Shaping a minibinder against the Pseudomonas protease inhibitor Inh

The target was Inh, a protease inhibitor from Pseudomonas. Its binding site combined the face of several strands, their neighbouring loops and the N-terminal segment.

Target sequence: MASSLVLPSRESLAGQWQLSSSSSPARTCVLELAAQPPMLTGDLECATELLGERPSGWEPTPDGLWLFDQQGSGLVHLNRDGAGYSVSRQQGELTLGRKSRD

Starting binder, 76 residues: SAEAEFRALLDDYLERFVRRYRKEIAKAKRDPAVREHLRRLYERGVAVLADLYRDEPGLDDSLANEYRRKLDALLQ

This is the structural model for those sequences.
Amino acid sequence: MASSLVLPSRESLAGQWQLSSSSSPARTCVLELAAQPPMLTGDLECATELLGERPSGWEPTPDGLWLFDQQGSGLVHLNRDGAGYSVSRQQGELTLGRKSRD
Amino acid sequence: SAEAEFRALLDDYLERFVRRYRKEIAKAKRDPAVREHLRRLYERGVAVLADLYRDEPGLDDSLANEYRRKLDALLQ
């Protein structure tokens, strides 16, 4: 509980994540969040379908996480939600959660 | 120092906020609803940063207020 106020480092967030939308629950996009340099890779075609525009990067914020395009403009800000992130949009809830570790 | 660390976090967050929301900031100059929405989003993040330093002796609201004014100036 107290640790939820600590800013996460890019290194602590790096790894594999799953992006999904409540409006397309069968579709899950596996993404790789890289810390150095901060890069977004993985199934970007899938992510483009859920976001409406192609993401190219990510970064933590004090209260969540941005996904942004190649020009650096924000596409979505996901709010901190438990161990992951989520945001409600008109199309439904968008969720970014950790893929299981190995 | 704690003040220097807090200033660095505020400076970095403002720079990134402006970059991420640049299209909305351009709209905010003509649309009060967008302006207020951005102000609330920025304040939410600033509050998290300020909470990290709330127990530091000698730090008051003046530094966070400085950065709130910097954002306000960009929304005009």
């Amino acid at each position: 509980m107290a640790s939820s106020l600590v800013l996460p480092s890019r290194e602590s967030l790096a790894g594999q994540w799953q992006l999904s939308s409540s409006s397309s629950p069968a579709r899950t996009c596996v993404l790789e969040l890289a810390a150095q340099p901060p890069m977004l890779t993985g199934d970007l075609e899938c992510a483009t379908e859920l976001l409406g525009e192609r993401p190219s990067g990510w970064e933590p914020t004090p209260d969540g996480l941005w996904l942004f395009d190649q020009q650096g403009s924000g596409l979505v800000h996901l709010n901190r939600d438990g161990a992951g992130y989520s945001v409600s949009r008109q199309q439904g809830e968008l969720t970014l959660g950790r893929k299981s570790r190995d | 120092s704690a003040e220097a660390e807090f200033r660095a976090l505020l400076d970095d967050y403002l720079e990134r906020f402006v970059r991420r929301y640049r299209k909305e900031i351009a709209k905010a100059k003509r649309d009060p609803a967008v302006r207020e929405h951005l102000r609330r989003l920025y304040e939410r993040g600033v509050a998290v940063l300020a909470d990290l330093y709330r127990d530091e002796p000698g730090l008051d609201d003046s530094l966070a207020n400085e950065y709130r004014r910097k954002l306000d100036a960009l929304l005009q």

All structures and outcomes described here are predictions from a structural model, plausible but untested by experiment.

The binder approached with two helices. On the first, Arg16 and Arg20 formed salt bridges with target Glu59 and joined Phe17 and Tyr21 around target Trp66. On the second, Arg44 paired with target Asp63, while Val48 and Leu49 lay against target Pro62. Each step modified the baseline, meaning the best design so far, and only improvements were carried forward.

Step 1 introduced Arg16Asp/Arg20Tyr/Gly45Leu, and the binder was predicted to bind far less readily. The mutations removed both arginines paired with target Glu59, put a like charge near it, and added bulk beside target Pro62 and Asp63. No reliable complex emerged, and the loss could not be assigned to any one change.

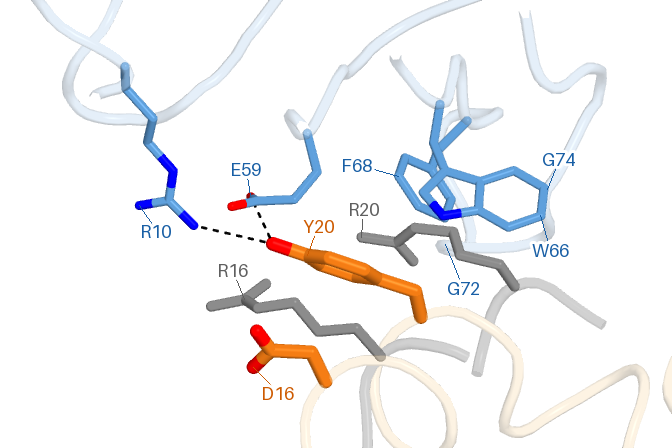
Arg20Tyr and Arg16Asp near target Glu59 and Trp66, with old side chains in gray, new ones in orange and target residues in blue. The close-ups each come from a single predicted structure, whose polar contacts are dashed; the discussion ignores those that don't recur across predictions.

For step 2, Leu49Phe, the computed verdict was worse. Leucine on the second helix had rested against target Pro62, whereas the phenylalanine variant could not be placed with confidence. The rigid ring may have fitted poorly in a space that suited leucine.

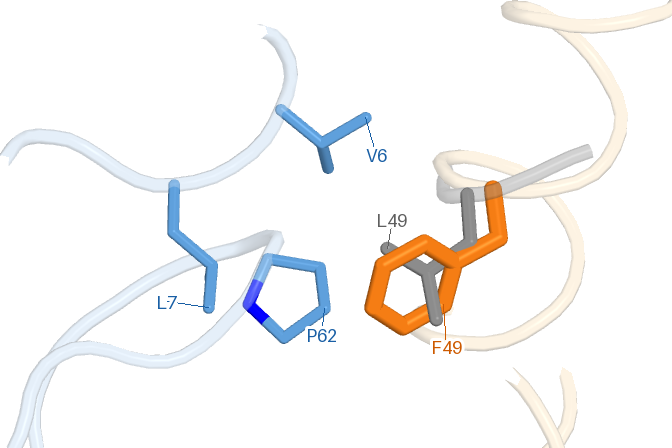
Leu49Phe beside target Val6, Leu7 and Pro62.

Step 3 concerned Val48Tyr, and modelled binding worsened. Tyrosine kept valine's contact with target Pro62 and also reached Asp63. On the first helix, binder Tyr21 gained a hydrogen bond to target Trp66, but Arg20 lost its packing against target Gly74. The large ring perhaps shifted the binder enough to outweigh the added contacts.

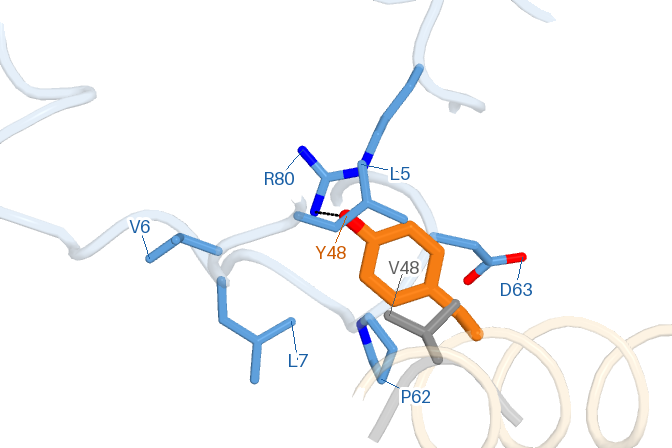
Val48Tyr with target Pro62, Asp63 and Arg80.

In step 4, Leu52Tyr improved predicted affinity. Leucine, far along the second helix, had touched only target Leu5. Tyrosine lay against both Leu5 and Val6 and hydrogen-bonded to the Leu5 backbone. A ring with a polar tip plausibly suited a loop offering both nonpolar side chains and exposed backbone. This variant became the baseline.

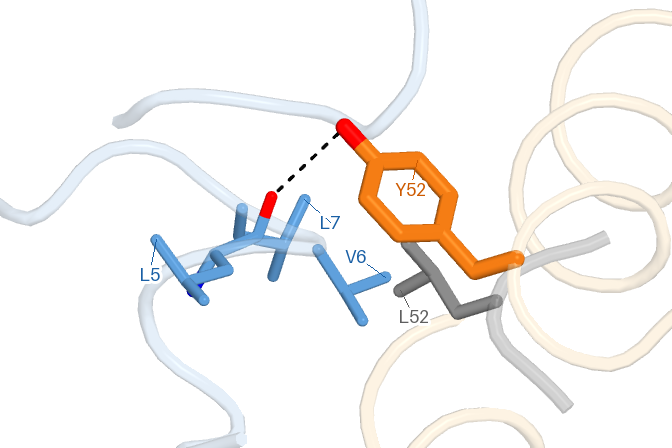
Leu52Tyr alongside target Leu5, Val6 and Leu7.

With Arg16Lys/Arg20Ile/Arg22Met in step 5, the binder was expected to bind far less readily. It had no dependable docked position. Arg20 had bridged to target Glu59, lain across Trp66, Phe68 and Gly74, and bonded to the Gly72 backbone, while binder Arg22 had bonded to target Gln71 and Ser73. Nonpolar side chains could not supply those polar links, a likely cost, although the mutations were not separated.

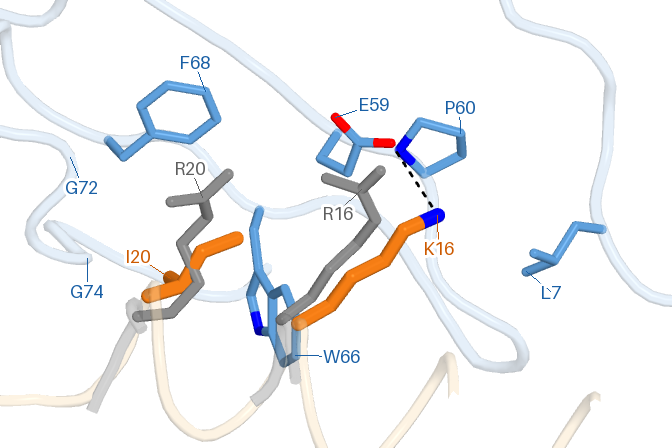
Arg20Ile and Arg16Lys near target Glu59, Trp66 and Phe68.

Step 6, Gly45Val, was judged far worse in the model. Glycine on the second helix had only grazed target Pro62 and Asp63. Valine made firmer contact with Pro62, but binder Arg16 and Phe17 both lost contact with target Trp66. The branched side chain probably acted as a wedge, disturbing the neighbouring helix's fit.

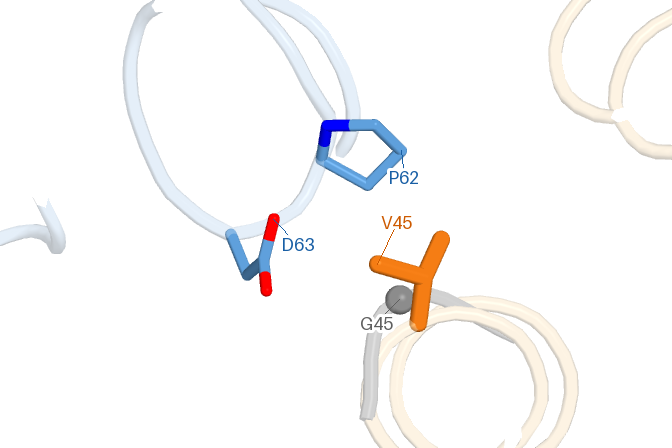
Gly45Val facing target Pro62 and Asp63.

The mutation in step 7 was Gly45Leu, and predicted binding worsened sharply. Where glycine had sat close to target Pro62 and Asp63, leucine yielded no convincing complex, again suggesting crowding. This mutation was damaging by itself and so may have contributed to the result of step 1.

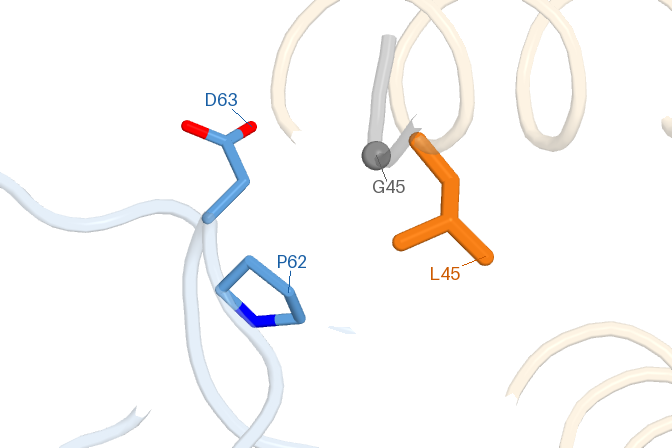
Gly45Leu next to target Pro62 and Asp63.

In step 8, Arg16Tyr/Arg19Met/Val48Thr greatly weakened computed affinity. The mutations removed Arg16's salt bridge to target Glu59, replaced an arginine that skimmed target Gly72 and Ser73, and put a hydroxyl where valine had met target Pro62. The binder's placement became uncertain. Losing the salt bridge was one plausible cause among several.

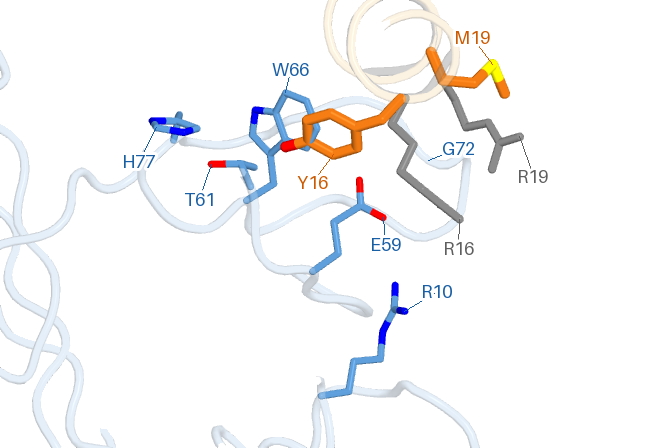
Arg16Tyr and Arg19Met, overlaid on the earlier design's pose, near target Glu59, Trp66 and Gly72.

Carrying Arg44Tyr in step 9, the binder was predicted to engage Inh far less readily. Arginine had formed a salt bridge with target Asp63 and a hydrogen bond with Asn79, and the variant had no trustworthy bound arrangement. A neutral ring apparently could not replace a long, positively charged side chain here.

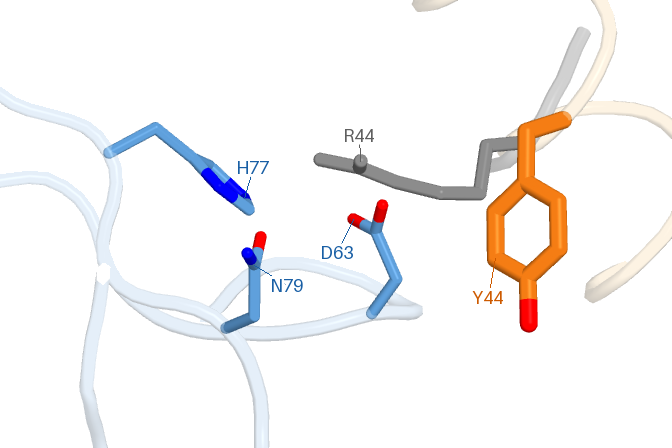
Arg44Tyr, laid onto the earlier design's pose, with target Asp63, His77 and Asn79.

For Tyr52Phe in step 10, the prediction came out worse. Phenylalanine still touched target Leu5 and Val6 but could not hydrogen-bond to the Leu5 backbone, and binder Arg22 lost its bond to the backbone of target Gln71. Since only a hydroxyl was removed, that group probably supplied part of the gain in step 4.

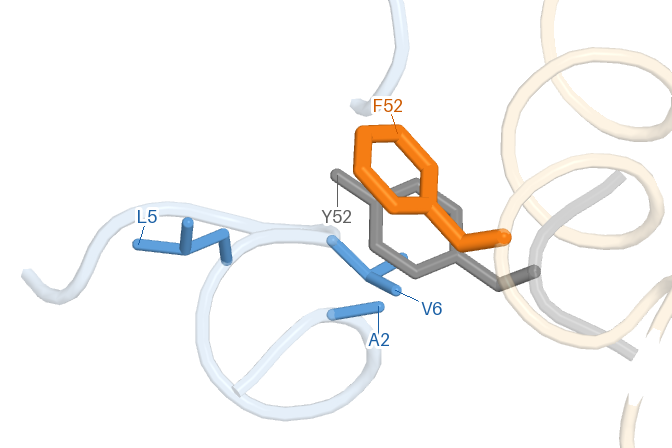
Tyr52Phe beside target Ala2, Leu5 and Val6.

Step 11 examined Leu49Asp, and modelled binding deteriorated greatly. Leucine's nonpolar contact with target Pro62 gave way to a complex that could not be reliably modelled. Burying a carboxylate without a partner is costly because it must shed its water, which likely explained the loss.

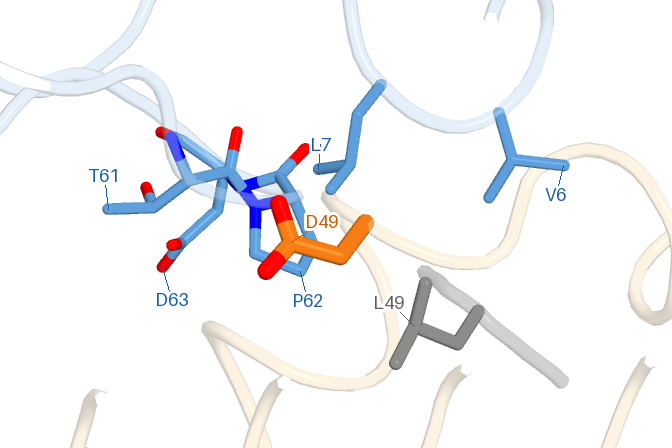
Leu49Asp, superimposed on the earlier design's pose, near target Val6, Pro62 and Asp63.

In step 12, Gly45Ala raised predicted affinity. Alanine settled against target Pro62, which glycine had merely brushed, without the losses at target Trp66 seen with valine. The series suggested a gap with room for a methyl group but too little for valine or leucine. Ala45 joined Tyr52 in the baseline.

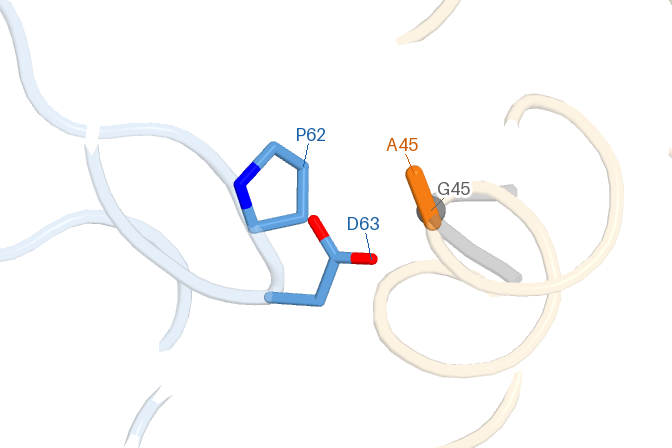
Gly45Ala opposite target Pro62 and Asp63.

After Arg20Lys in step 13, the binder was expected to bind much less readily. Lysine preserved the charge, yet no credible docking was found. Arginine's flat guanidinium group can stack on aromatic rings while donating hydrogen bonds in several directions. Lysine presumably could not serve target Glu59, Trp66, Phe68 and the Gly72 backbone at once.

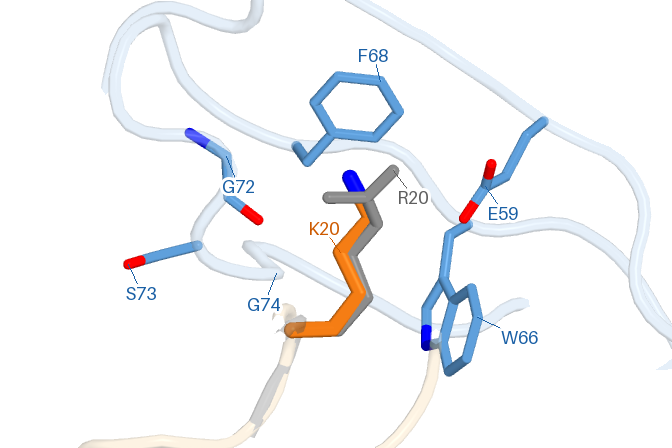
Arg20Lys, placed on the earlier design's pose, among target Glu59, Trp66, Phe68 and Gly72.

Step 14, Asp11Glu/Ala45Gly/Tyr52Glu, was computed to be worse. Binder position 11 had no lasting target contact in either form. Glycine gave up alanine's packing against target Pro62, and Glu52 kept target Val6 but lost Leu5. Elsewhere, binder Arg44 gained packing against target Asp63, while Arg22 lost its bond to target Gln71. Undoing two earlier gains probably explained the decline, in unknown proportions.

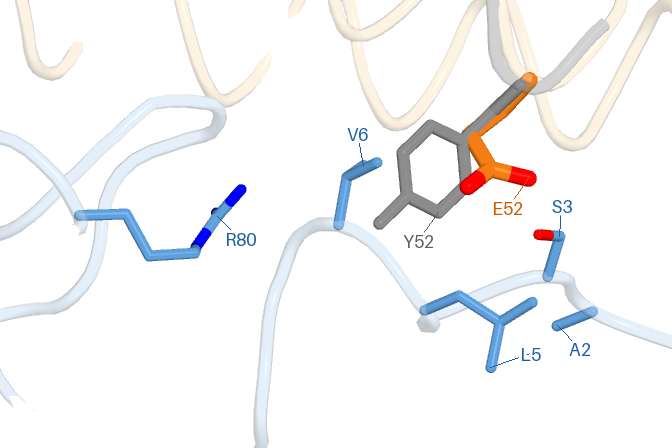
Tyr52Glu near target Ser3, Leu5 and Val6.

The subject of step 15 was Phe17Ser, and predicted binding fell steeply. Phenylalanine on the first helix had pressed against target Trp66, and with serine the binder found no well-defined placement. The small polar side chain probably left a gap in the aromatic cluster and may also have loosened the binder's own core.

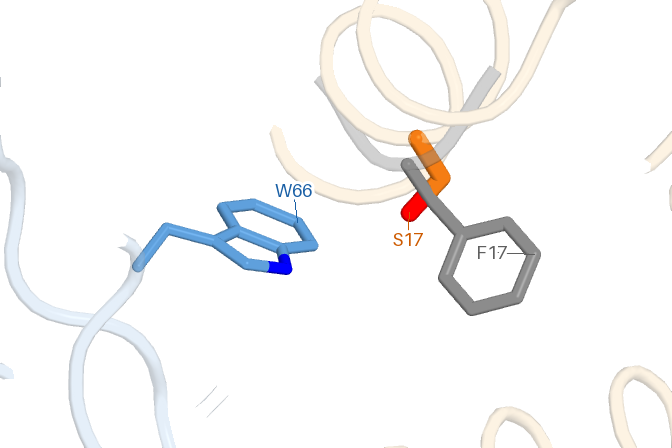
Phe17Ser, overlaid on the earlier design's pose, beside target Trp66.

In step 16, Arg40Ala left predicted affinity about as it was. Neither side chain at this second-helix position made sustained contact with Inh, consistent with the lack of effect. The baseline kept Arg40.

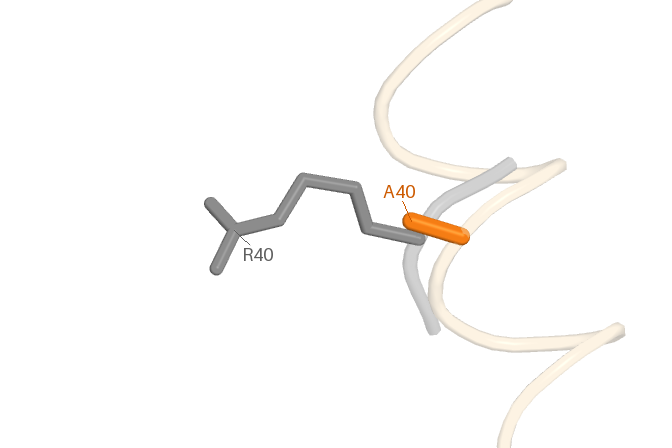
Arg40Ala, with no target residue near enough to be drawn.

Given Glu15Arg/Val48Ile/Pro57Tyr in step 17, the binder was predicted to bind more readily. Isoleucine extended valine's contact with target Pro62 to Asp63, and binder Arg19 came to rest against target Gly72. Binder positions 15 and 57 had no persistent target contact before or after. Isoleucine may have fitted where the bulkier tyrosine of step 3 had not, but indirect effects of the other mutations could not be excluded. All three entered the baseline.

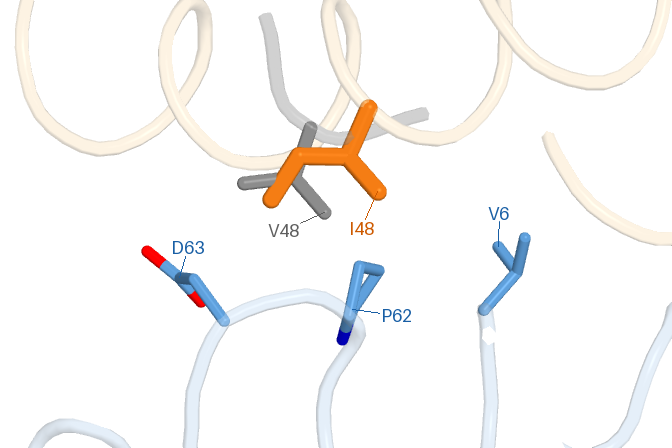
Val48Ile with target Val6, Pro62 and Asp63.

For step 18, Leu41Lys, the model's verdict was no appreciable difference. Neither leucine nor lysine at this second-helix position consistently touched the target, which probably explained why the new charge was tolerated. Leu41 was retained.

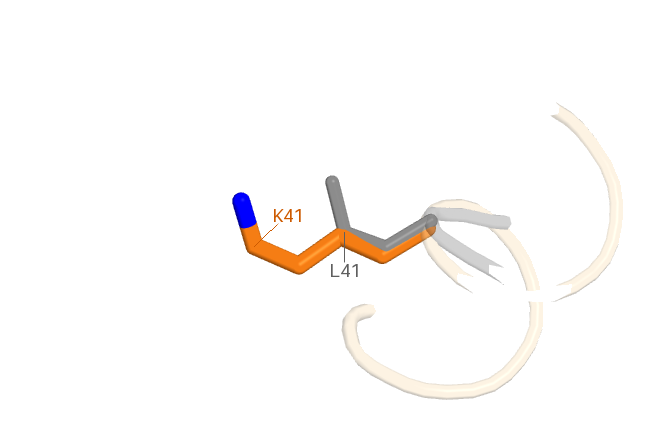
Leu41Lys, with no target residue close enough to appear.

Step 19 combined Ile48Tyr/Leu49Phe/Tyr53Phe, and computed binding worsened. Tyr48 still met target Pro62 and Asp63, and Phe49 still met target Val6 and Pro62. Binder position 53 lost a faint contact with target Ala2, which also exchanged binder Leu9 for Tyr52 as a packing partner. These contacts did not clearly explain the decline, although the rings at 48 and 49 had each been unfavourable alone.

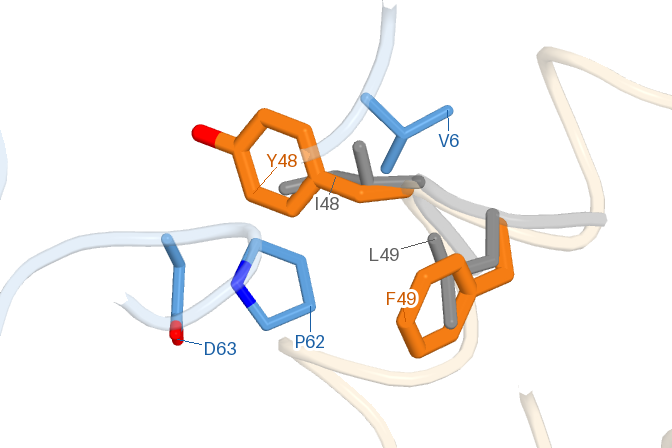
Ile48Tyr and Leu49Phe beside target Val6, Pro62 and Asp63.

The best design was that of step 17, carrying Glu15Arg/Gly45Ala/Val48Ile/Leu52Tyr/Pro57Tyr. Its predicted binding was far better than that of the starting binder.

Final sequence: SAEAEFRALLDDYLRRFVRRYRKEIAKAKRDPAVREHLRRLYERAVAILADYYRDEYGLDDSLANEYRRKLDALLQ

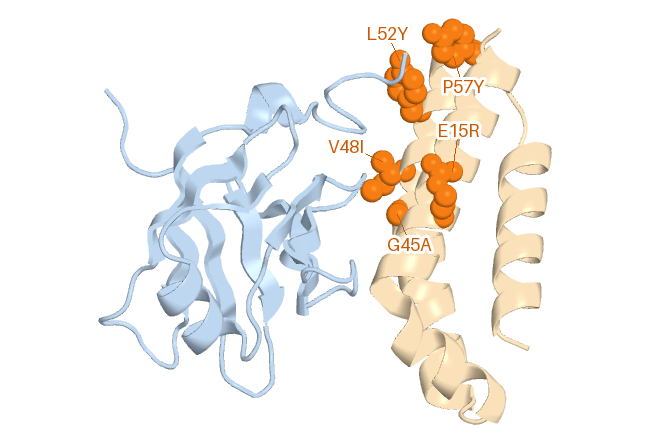
The final complex, with the target in pale blue, the binder in pale orange and side chains that differ from the start as orange spheres.

The predictions favoured a first helix that surrounded target Trp66 with the aromatic rings of Tyr13, Phe17 and Tyr21 and met target Glu59 with Arg16 and Arg20. On the second helix, they favoured Arg44 opposite target Asp63 and Asn79. Single mutations supported Phe17, Arg20 and Arg44 most directly, whereas Arg16 was changed only in combination and the two tyrosines were never varied.

Around target Pro62, the predictions favoured closely sized aliphatic side chains: alanine at binder position 45, leucine at 49 and, less certainly, isoleucine at 48. Tyrosine was preferred at 52, against the target's N-terminal segment, although in the final model it touched target Ser3 and Val6 without its earlier hydrogen bond. The changes to avoid, by these predictions, were valine or leucine at 45, aromatic rings at 44, 48 or 49, an acid at 49, a small polar residue at 17, and even the conservative exchange of arginine for lysine at 20.